Client: The site on this YCII-related domain-containing protein mixes greasy side chains with charges of both signs, across helices, loops and a strand. How does a minibinder cover the greasy parts without stranding the charges?

Target: MTRWAVVFEDTPGMLVHRRKFGGEHIAYLEKNSDKILVGGGLRPVPDAPFVGGLWIVEAETYDEVVQLVLEDPYFCPDHRRFKIFFWGKAIDKEVTI

Starting binder: EFIYKSKYFTIFLQNISADGKHFLIVPKPKSKSKKSIIKAKIVKKFLKIIFKLLFKNYRIIVYYQKYKKQ

Folding the sequences together gives this model.
Amino acid sequence: MTRWAVVFEDTPGMLVHRRKFGGEHIAYLEKNSDKILVGGGLRPVPDAPFVGGLWIVEAETYDEVVQLVLEDPYFCPDHRRFKIFFWGKAIDKEVTI
Amino acid sequence: EFIYKSKYFTIFLQNISADGKHFLIVPKPKSKSKKSIIKAKIVKKFLKIIFKLLFKNYRIIVYYQKYKKQ
Repeated sequence: MTRWAVVFEDTPGMLVHRRKFGGEHIAYLEKNSDKILVGGGLRPVPDAPFVGGLWIVEAETYDEVVQLVLEDPYFCPDHRRFKIFFWGKAIDKEVTI
Repeated sequence: EFIYKSKYFTIFLQNISADGKHFLIVPKPKSKSKKSIIKAKIVKKFLKIIFKLLFKNYRIIVYYQKYKKQ
């Protein structure tokens, strides 16, 4: 089973989309929590608006990761782009986030 | 990264991989009108054919996005 990082980069217009679809997005993350192991928003400083997001994903294929992004209610090509990386946990220590 | 706009549809293009070899292309109708939907779907089919023939060393994903009012 392969692990992936998905890095989202947003324009300011994404903030409107986030407000509109926030509830559906959280439900989507909960529904897919067996694959989207960790998901969260990115801010440049603690009190700033979100500028993106980060997922750690466990999925067999690149195409599965793409489908997870495309089916997310936050998917918004007008205001959000993404990149997919292979990801490896550097140490074996268990974490709860 | 690229946006093409016509009267009836928009096409978004983005590179989704760090190695530069994977692209996502999103044709989207500009409105709920039948003309916009039909033309966006025609463009989707055309893009699938053209990129399959011309860009076989790249991974191209064509995803039709339904109209959403912002």

Consultant: Each step tests mutations against the working design, the best so far. All structures and binding outcomes here are a model's predictions, not measurements.

Client: What about glutamate in place of the binder's Asn15 and aspartate in place of Ser17?

Consultant: Predicted affinity is far lower. Asn15, in strand 2, hydrogen-bonds to the target's Lys83, which loop residue Ser17 only grazes. The variant has no reliable placement, so contacts cannot explain the loss.

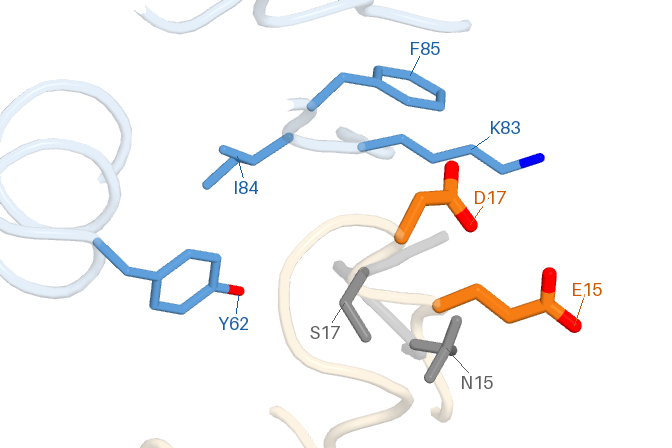
Glu15 and Asp17 near target Tyr62, Lys83, Ile84 and Phe85, with old side chains gray, new ones orange and target residues blue. These views use one predicted model apiece and draw its polar contacts as dashes; the description keeps to bonds found in a majority of the models.

Client: Aspartate in place of Glu1, with phenylalanine in place of Lys68?

Consultant: This underperforms in silico. Asp1, in strand 1, keeps the salt bridge to the target's Arg81, while loop residue Phe68 finds no steady partner. Binder Val26 also leaves the target's Pro77, which may contribute.

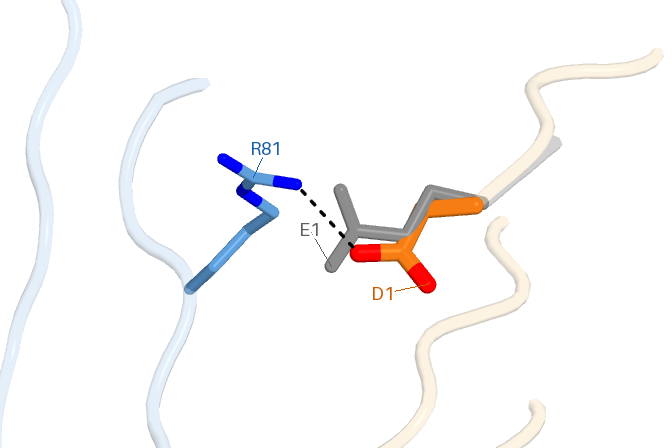
Aspartate in place of Glu1, beside target Arg81.

Client: Glutamate in place of Ala18, and isoleucine in place of Lys68?

Consultant: The pair is predicted to boost binding and enters the working design. Loop residue 18 still touches the target's Phe85 and now pairs its negative charge with Lys83. Ile68 rests on the target's Phe21, where lysine only brushed Pro73. Either gain could be responsible.

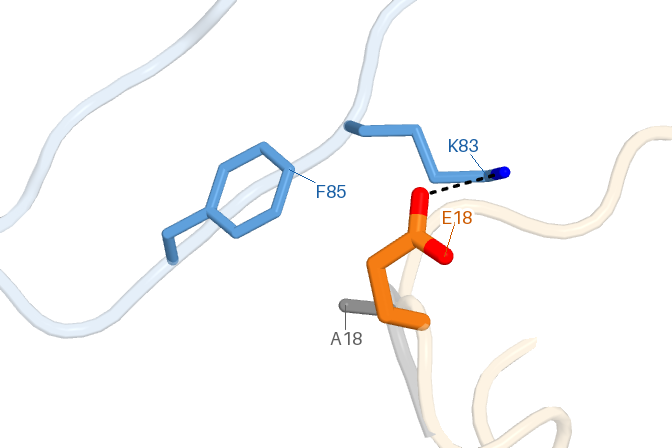
Glutamate in place of Ala18, with target Lys83 and Phe85.

Client: Glycine in place of Gln14, valine in place of Leu24?

Consultant: By the model, this is far less likely to bind. Gln14 hydrogen-bonds to the target's Phe82 backbone, and Leu24, in strand 3, nestles against its Leu70, Phe75 and Phe82. Shrinking both plausibly removes that support, though no dependable pose emerges.

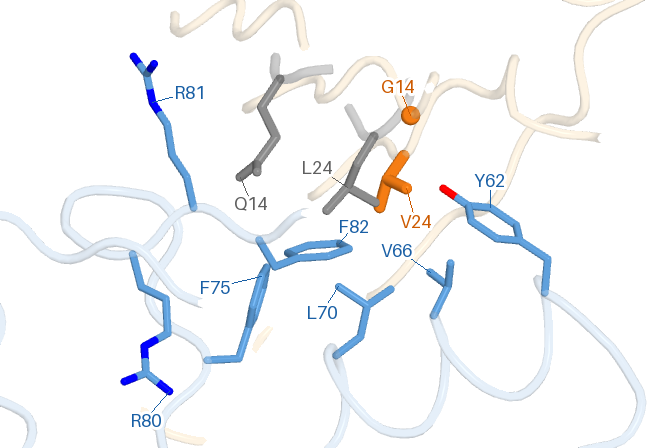
Gly14 and Val24, with target Leu70, Phe75, Arg81 and Phe82.

Client: Arginine in place of Glu18, and lysine in place of Ile68?

Consultant: Predicted affinity is lower. Arg18 still touches the target's Lys83, but like charges replace the salt bridge. Lys68 gives up the target's Phe21, so both earlier gains vanish together.

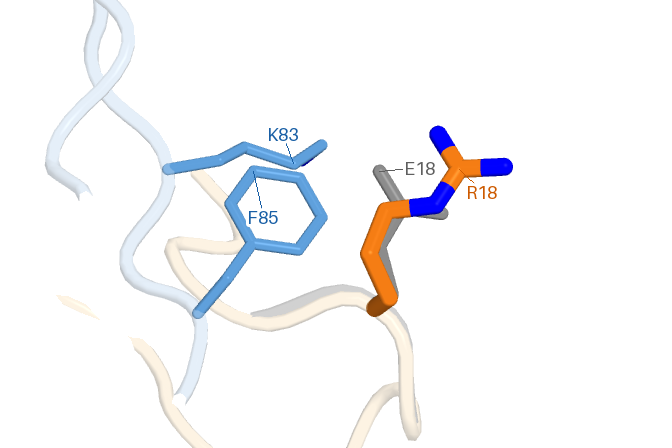
Arginine in place of Glu18, with target Lys83 and Phe85.

Client: Glutamine in place of Ser17, phenylalanine in place of Tyr63?

Consultant: These are predicted to diminish binding sharply. Phe63, in strand 4, keeps the target's Leu70 and Phe75. Gln17 leans on the target's Tyr62, while the backbone of binder Ile16 loses its hydrogen bond there, perhaps because the loop is nudged.

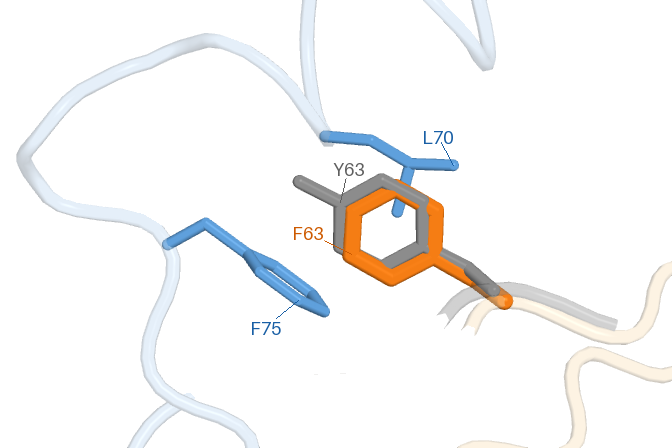
Phenylalanine in place of Tyr63, with target Leu70 and Phe75.

Client: Proline in place of Lys56, tyrosine in place of Ile61, and threonine in place of Tyr63?

Consultant: The trio outperforms in silico and is carried forward. Ile61, in strand 4, touched the target's Val66; tyrosine also reaches Tyr62 and Asp63, hydrogen-bonding to the latter. That may suit a partly greasy, partly acidic helix. The smaller Thr63 retains the target's Leu70 and Phe75, and loop position 56 stays clear of the interface.

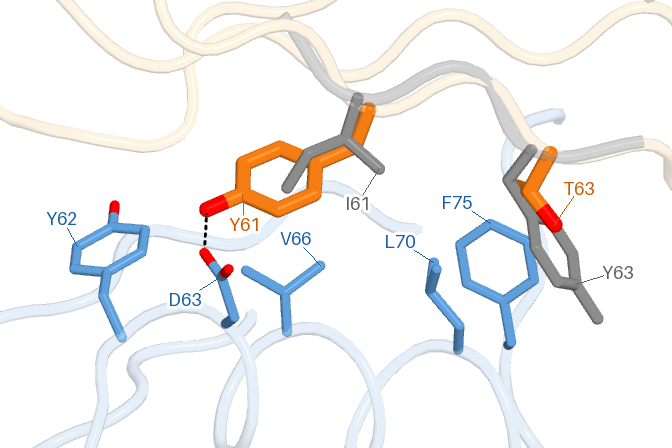
Tyr61 and Thr63, with target Tyr62, Asp63, Val66, Leu70 and Phe75.

Client: Tyrosine in place of Phe12, phenylalanine in place of Tyr61?

Consultant: The model rates this less likely to bind. Tyr12, in strand 2, gains a hydrogen bond to the target's Asp78, while Phe61 loses the one to Asp63. Binder Gln14 also loses its hydrogen bond, so the cost may extend beyond the missing hydroxyl.

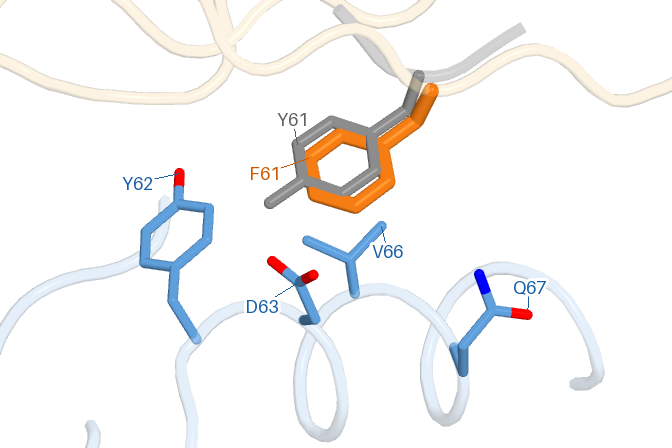
Phenylalanine in place of Tyr61, with target Tyr62, Asp63 and Val66.

Client: Methionine in place of Leu24, alanine in place of Arg59?

Consultant: Predicted affinity drops. Flexible Met24 keeps the target's Leu70 but loses Phe75 and Phe82. In strand 4, Ala59 cannot replace arginine's salt bridge to the target's Asp63. Both losses could matter.

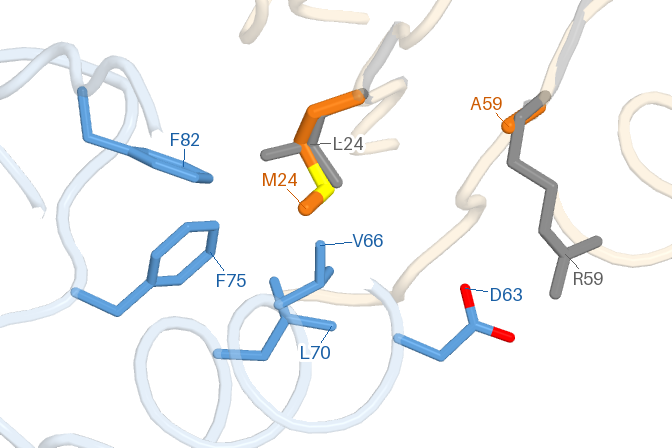
Met24 and Ala59, with target Asp63, Leu70, Phe75 and Phe82.

Client: Leucine in place of Phe12, valine in place of Ile16, and leucine in place of Gln70?

Consultant: They underperform badly in silico. Leu12 keeps the target's Pro77 but loses Asp78, and terminal residue 70 moves from the target's His79 to Lys20. Val16 preserves the loop's backbone hydrogen bonds to the target's Tyr62 and Ile84, making it a less obvious culprit.

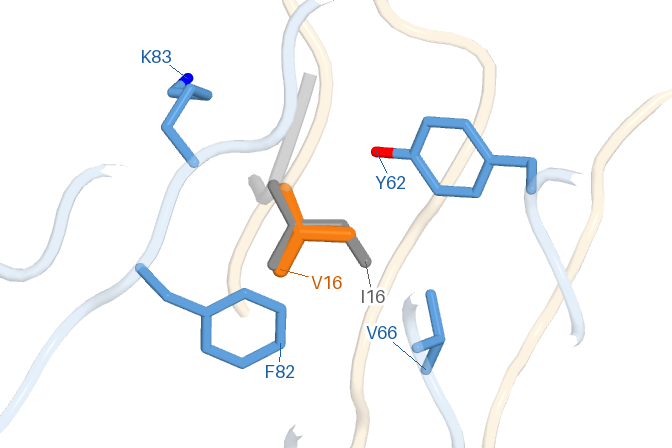
Valine in place of Ile16, with target Tyr62, Val66, Phe82 and Lys83.

Client: Leucine in place of Phe12 again, with alanine in place of Gln70?

Consultant: Predicted affinity is much lower, even with Ile16 intact. Leu12 again misses the target's Asp78, and Ala70 lets go of His79. A flat ring may cover that target loop better, although position 70 changes both times too.

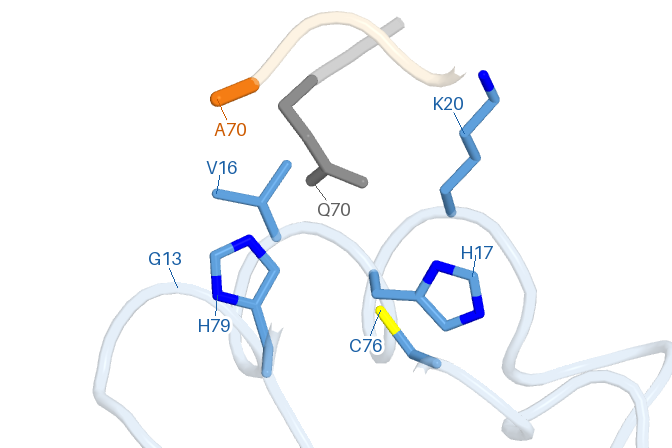
Alanine in place of Gln70, with target His17, Lys20 and His79.

Client: Tryptophan in place of Ser17, leucine in place of Val26?

Consultant: Binding becomes far less likely, by the model. Ser17 skims the target's Tyr62, Lys83 and Ile84, while Val26, in strand 3, meets its Phe75 and Pro77. Larger side chains may crowd these spots, but without a trustworthy pose that is conjecture.

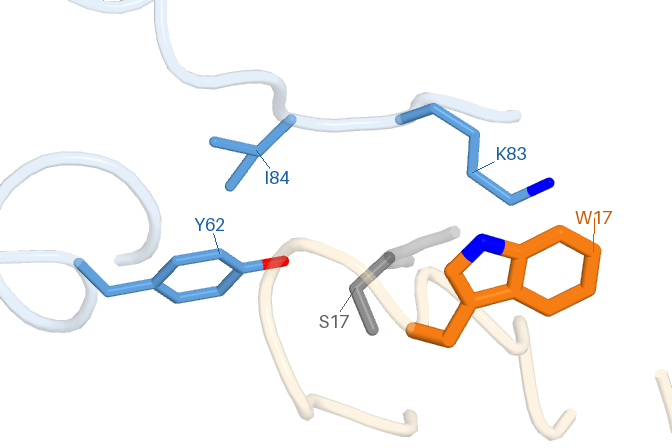
Tryptophan in place of Ser17, overlaid on the earlier pose, with target Tyr62, Lys83 and Ile84.

Client: Tyrosine in place of Phe12, tryptophan in place of Thr63, and threonine in place of Ile68?

Consultant: This set is predicted to diminish binding greatly. Tyr12 hydrogen-bonds to the target's Asp78 and Trp63 to its Leu70 backbone, but Thr68 hardly reaches Phe21. The binder shifts, and its Gln14 and Ile16 lose hydrogen bonds. New contacts apparently fail to repay the disturbance.

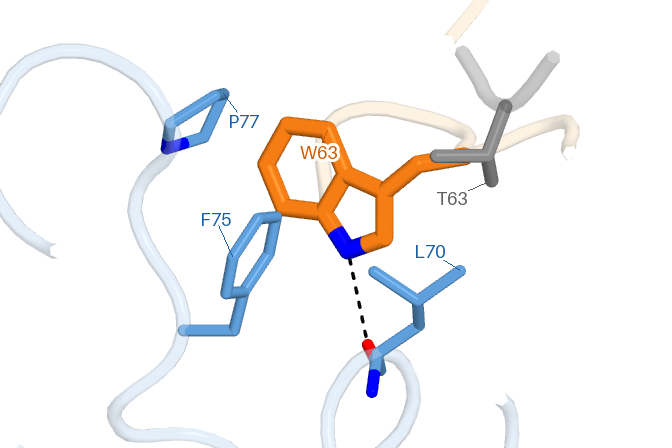
Tryptophan in place of Thr63, with target Leu70, Phe75 and Pro77.

Client: Leucine in place of Phe12, isoleucine in place of Glu18, and leucine in place of His22?

Consultant: Predicted affinity falls steeply. The mutations remove the ring on the target's Pro77, the charge facing Lys83, and the strand 3 histidine against Tyr62. No credible pose remains to show which matters most.

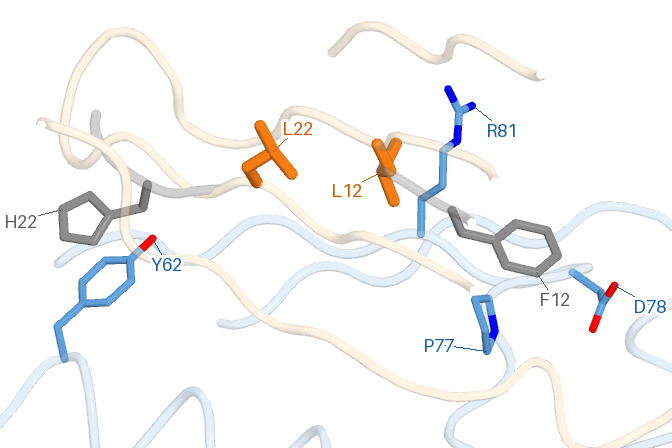
Leu12 and Leu22, overlaid on the earlier pose, with target Tyr62, Pro77 and Asp78.

Client: Phenylalanine in place of Gln65, proline in place of Lys69?

Consultant: This is more likely to bind, by the model, and becomes the working design. Loop residue 65 trades a hydrogen bond to the target's Phe75 backbone for packing across Phe75, Cys76 and Pro77, a nonpolar stretch that should suit a ring. Pro69 makes a backbone hydrogen bond to the target's Lys20, which lysine only grazed, perhaps by stiffening the tail.

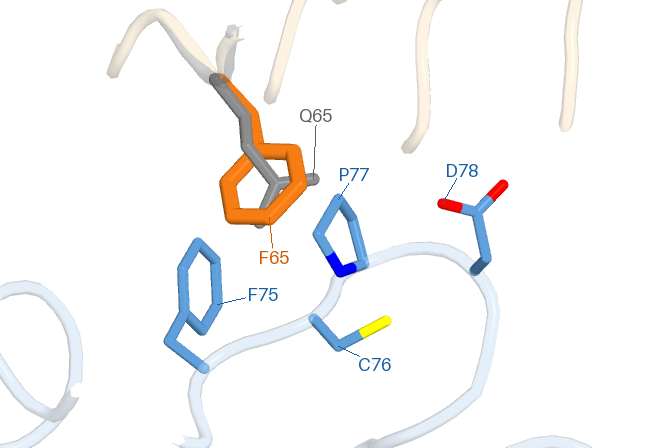
Phenylalanine in place of Gln65, with target Phe75, Cys76 and Pro77.

Client: Alanine in place of Glu18, tyrosine in place of His22?

Consultant: The pair underperforms heavily in silico. Tyr22 still meets the target's Tyr62, but Ala18 forfeits the Lys83 salt bridge. Binder Ile68 and Pro69 also lose their hold, suggesting a wider disturbance.

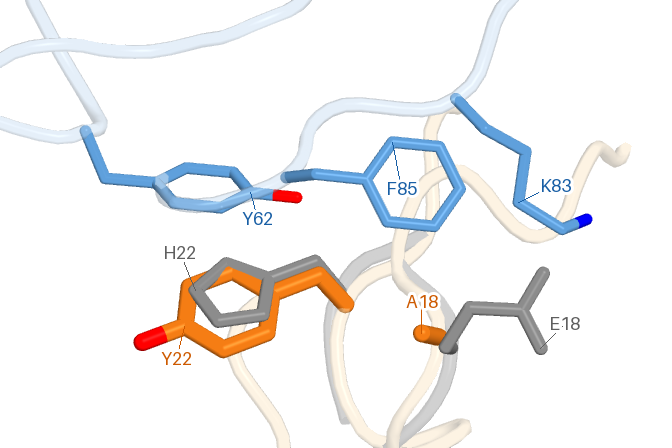
Ala18 and Tyr22, with target Tyr62, Lys83 and Phe85.

Client: Threonine in place of Val26, isoleucine in place of Phe65?

Consultant: Predicted affinity is far lower. Ile65 loses the target's Cys76, while Thr26 keeps Pro77 and adds Phe75. A hydroxyl on this greasy patch or the missing ring may hurt, though the contacts change little for so large a drop.

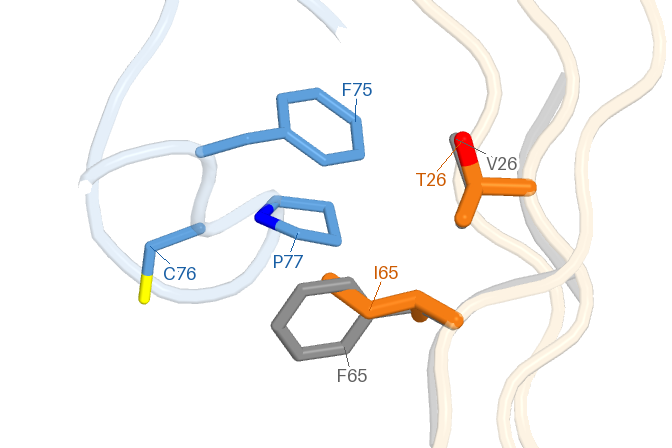
Thr26 and Ile65, with target Phe75, Cys76 and Pro77.

Client: Which design comes out best?

Consultant: The one carrying Glu18, Pro56, Tyr61, Thr63, Phe65, Ile68 and Pro69. It far outperforms the start in silico, with a confidently predicted interface.

Final binder: EFIYKSKYFTIFLQNISEDGKHFLIVPKPKSKSKKSIIKAKIVKKFLKIIFKLLFPNYRIYVTYFKYIPQ

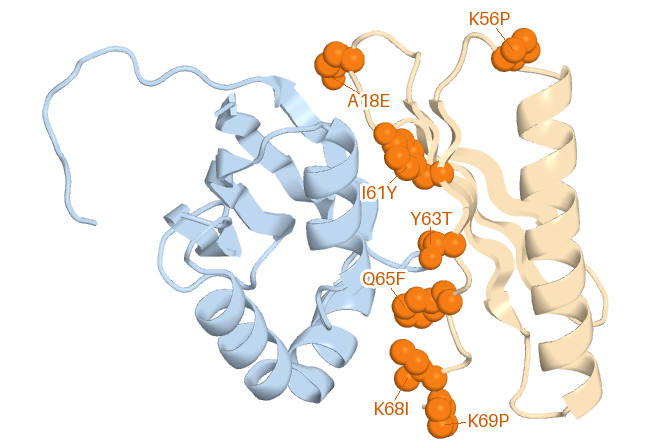
The final complex, with the target pale blue, the binder pale orange and side chains that differ from the start as orange spheres.

Client: So what does this target want?

Consultant: The predictions favor nonpolar cover for the target's Leu70, Phe75, Pro77 and Phe82, supplied by binder Phe12, Leu24, Val26 and Phe65, with Ile68 on the target's Phe21. Around that, they favor matched charges: binder Glu18 with the target's Lys83, Lys28 with Asp78, and Arg59 with Asp63, joined by the hydroxyl of binder Tyr61. Binder Gln14, Ile16 and Pro69 add hydrogen bonds involving the backbone, and His22 rests on the target's Tyr62.

On the binder, they argue against enlarging Ser17, removing the charge at 18, losing the rings at 12 and 65, or replacing Leu24. Because mutations always come in groups, each single-position preference remains an inference.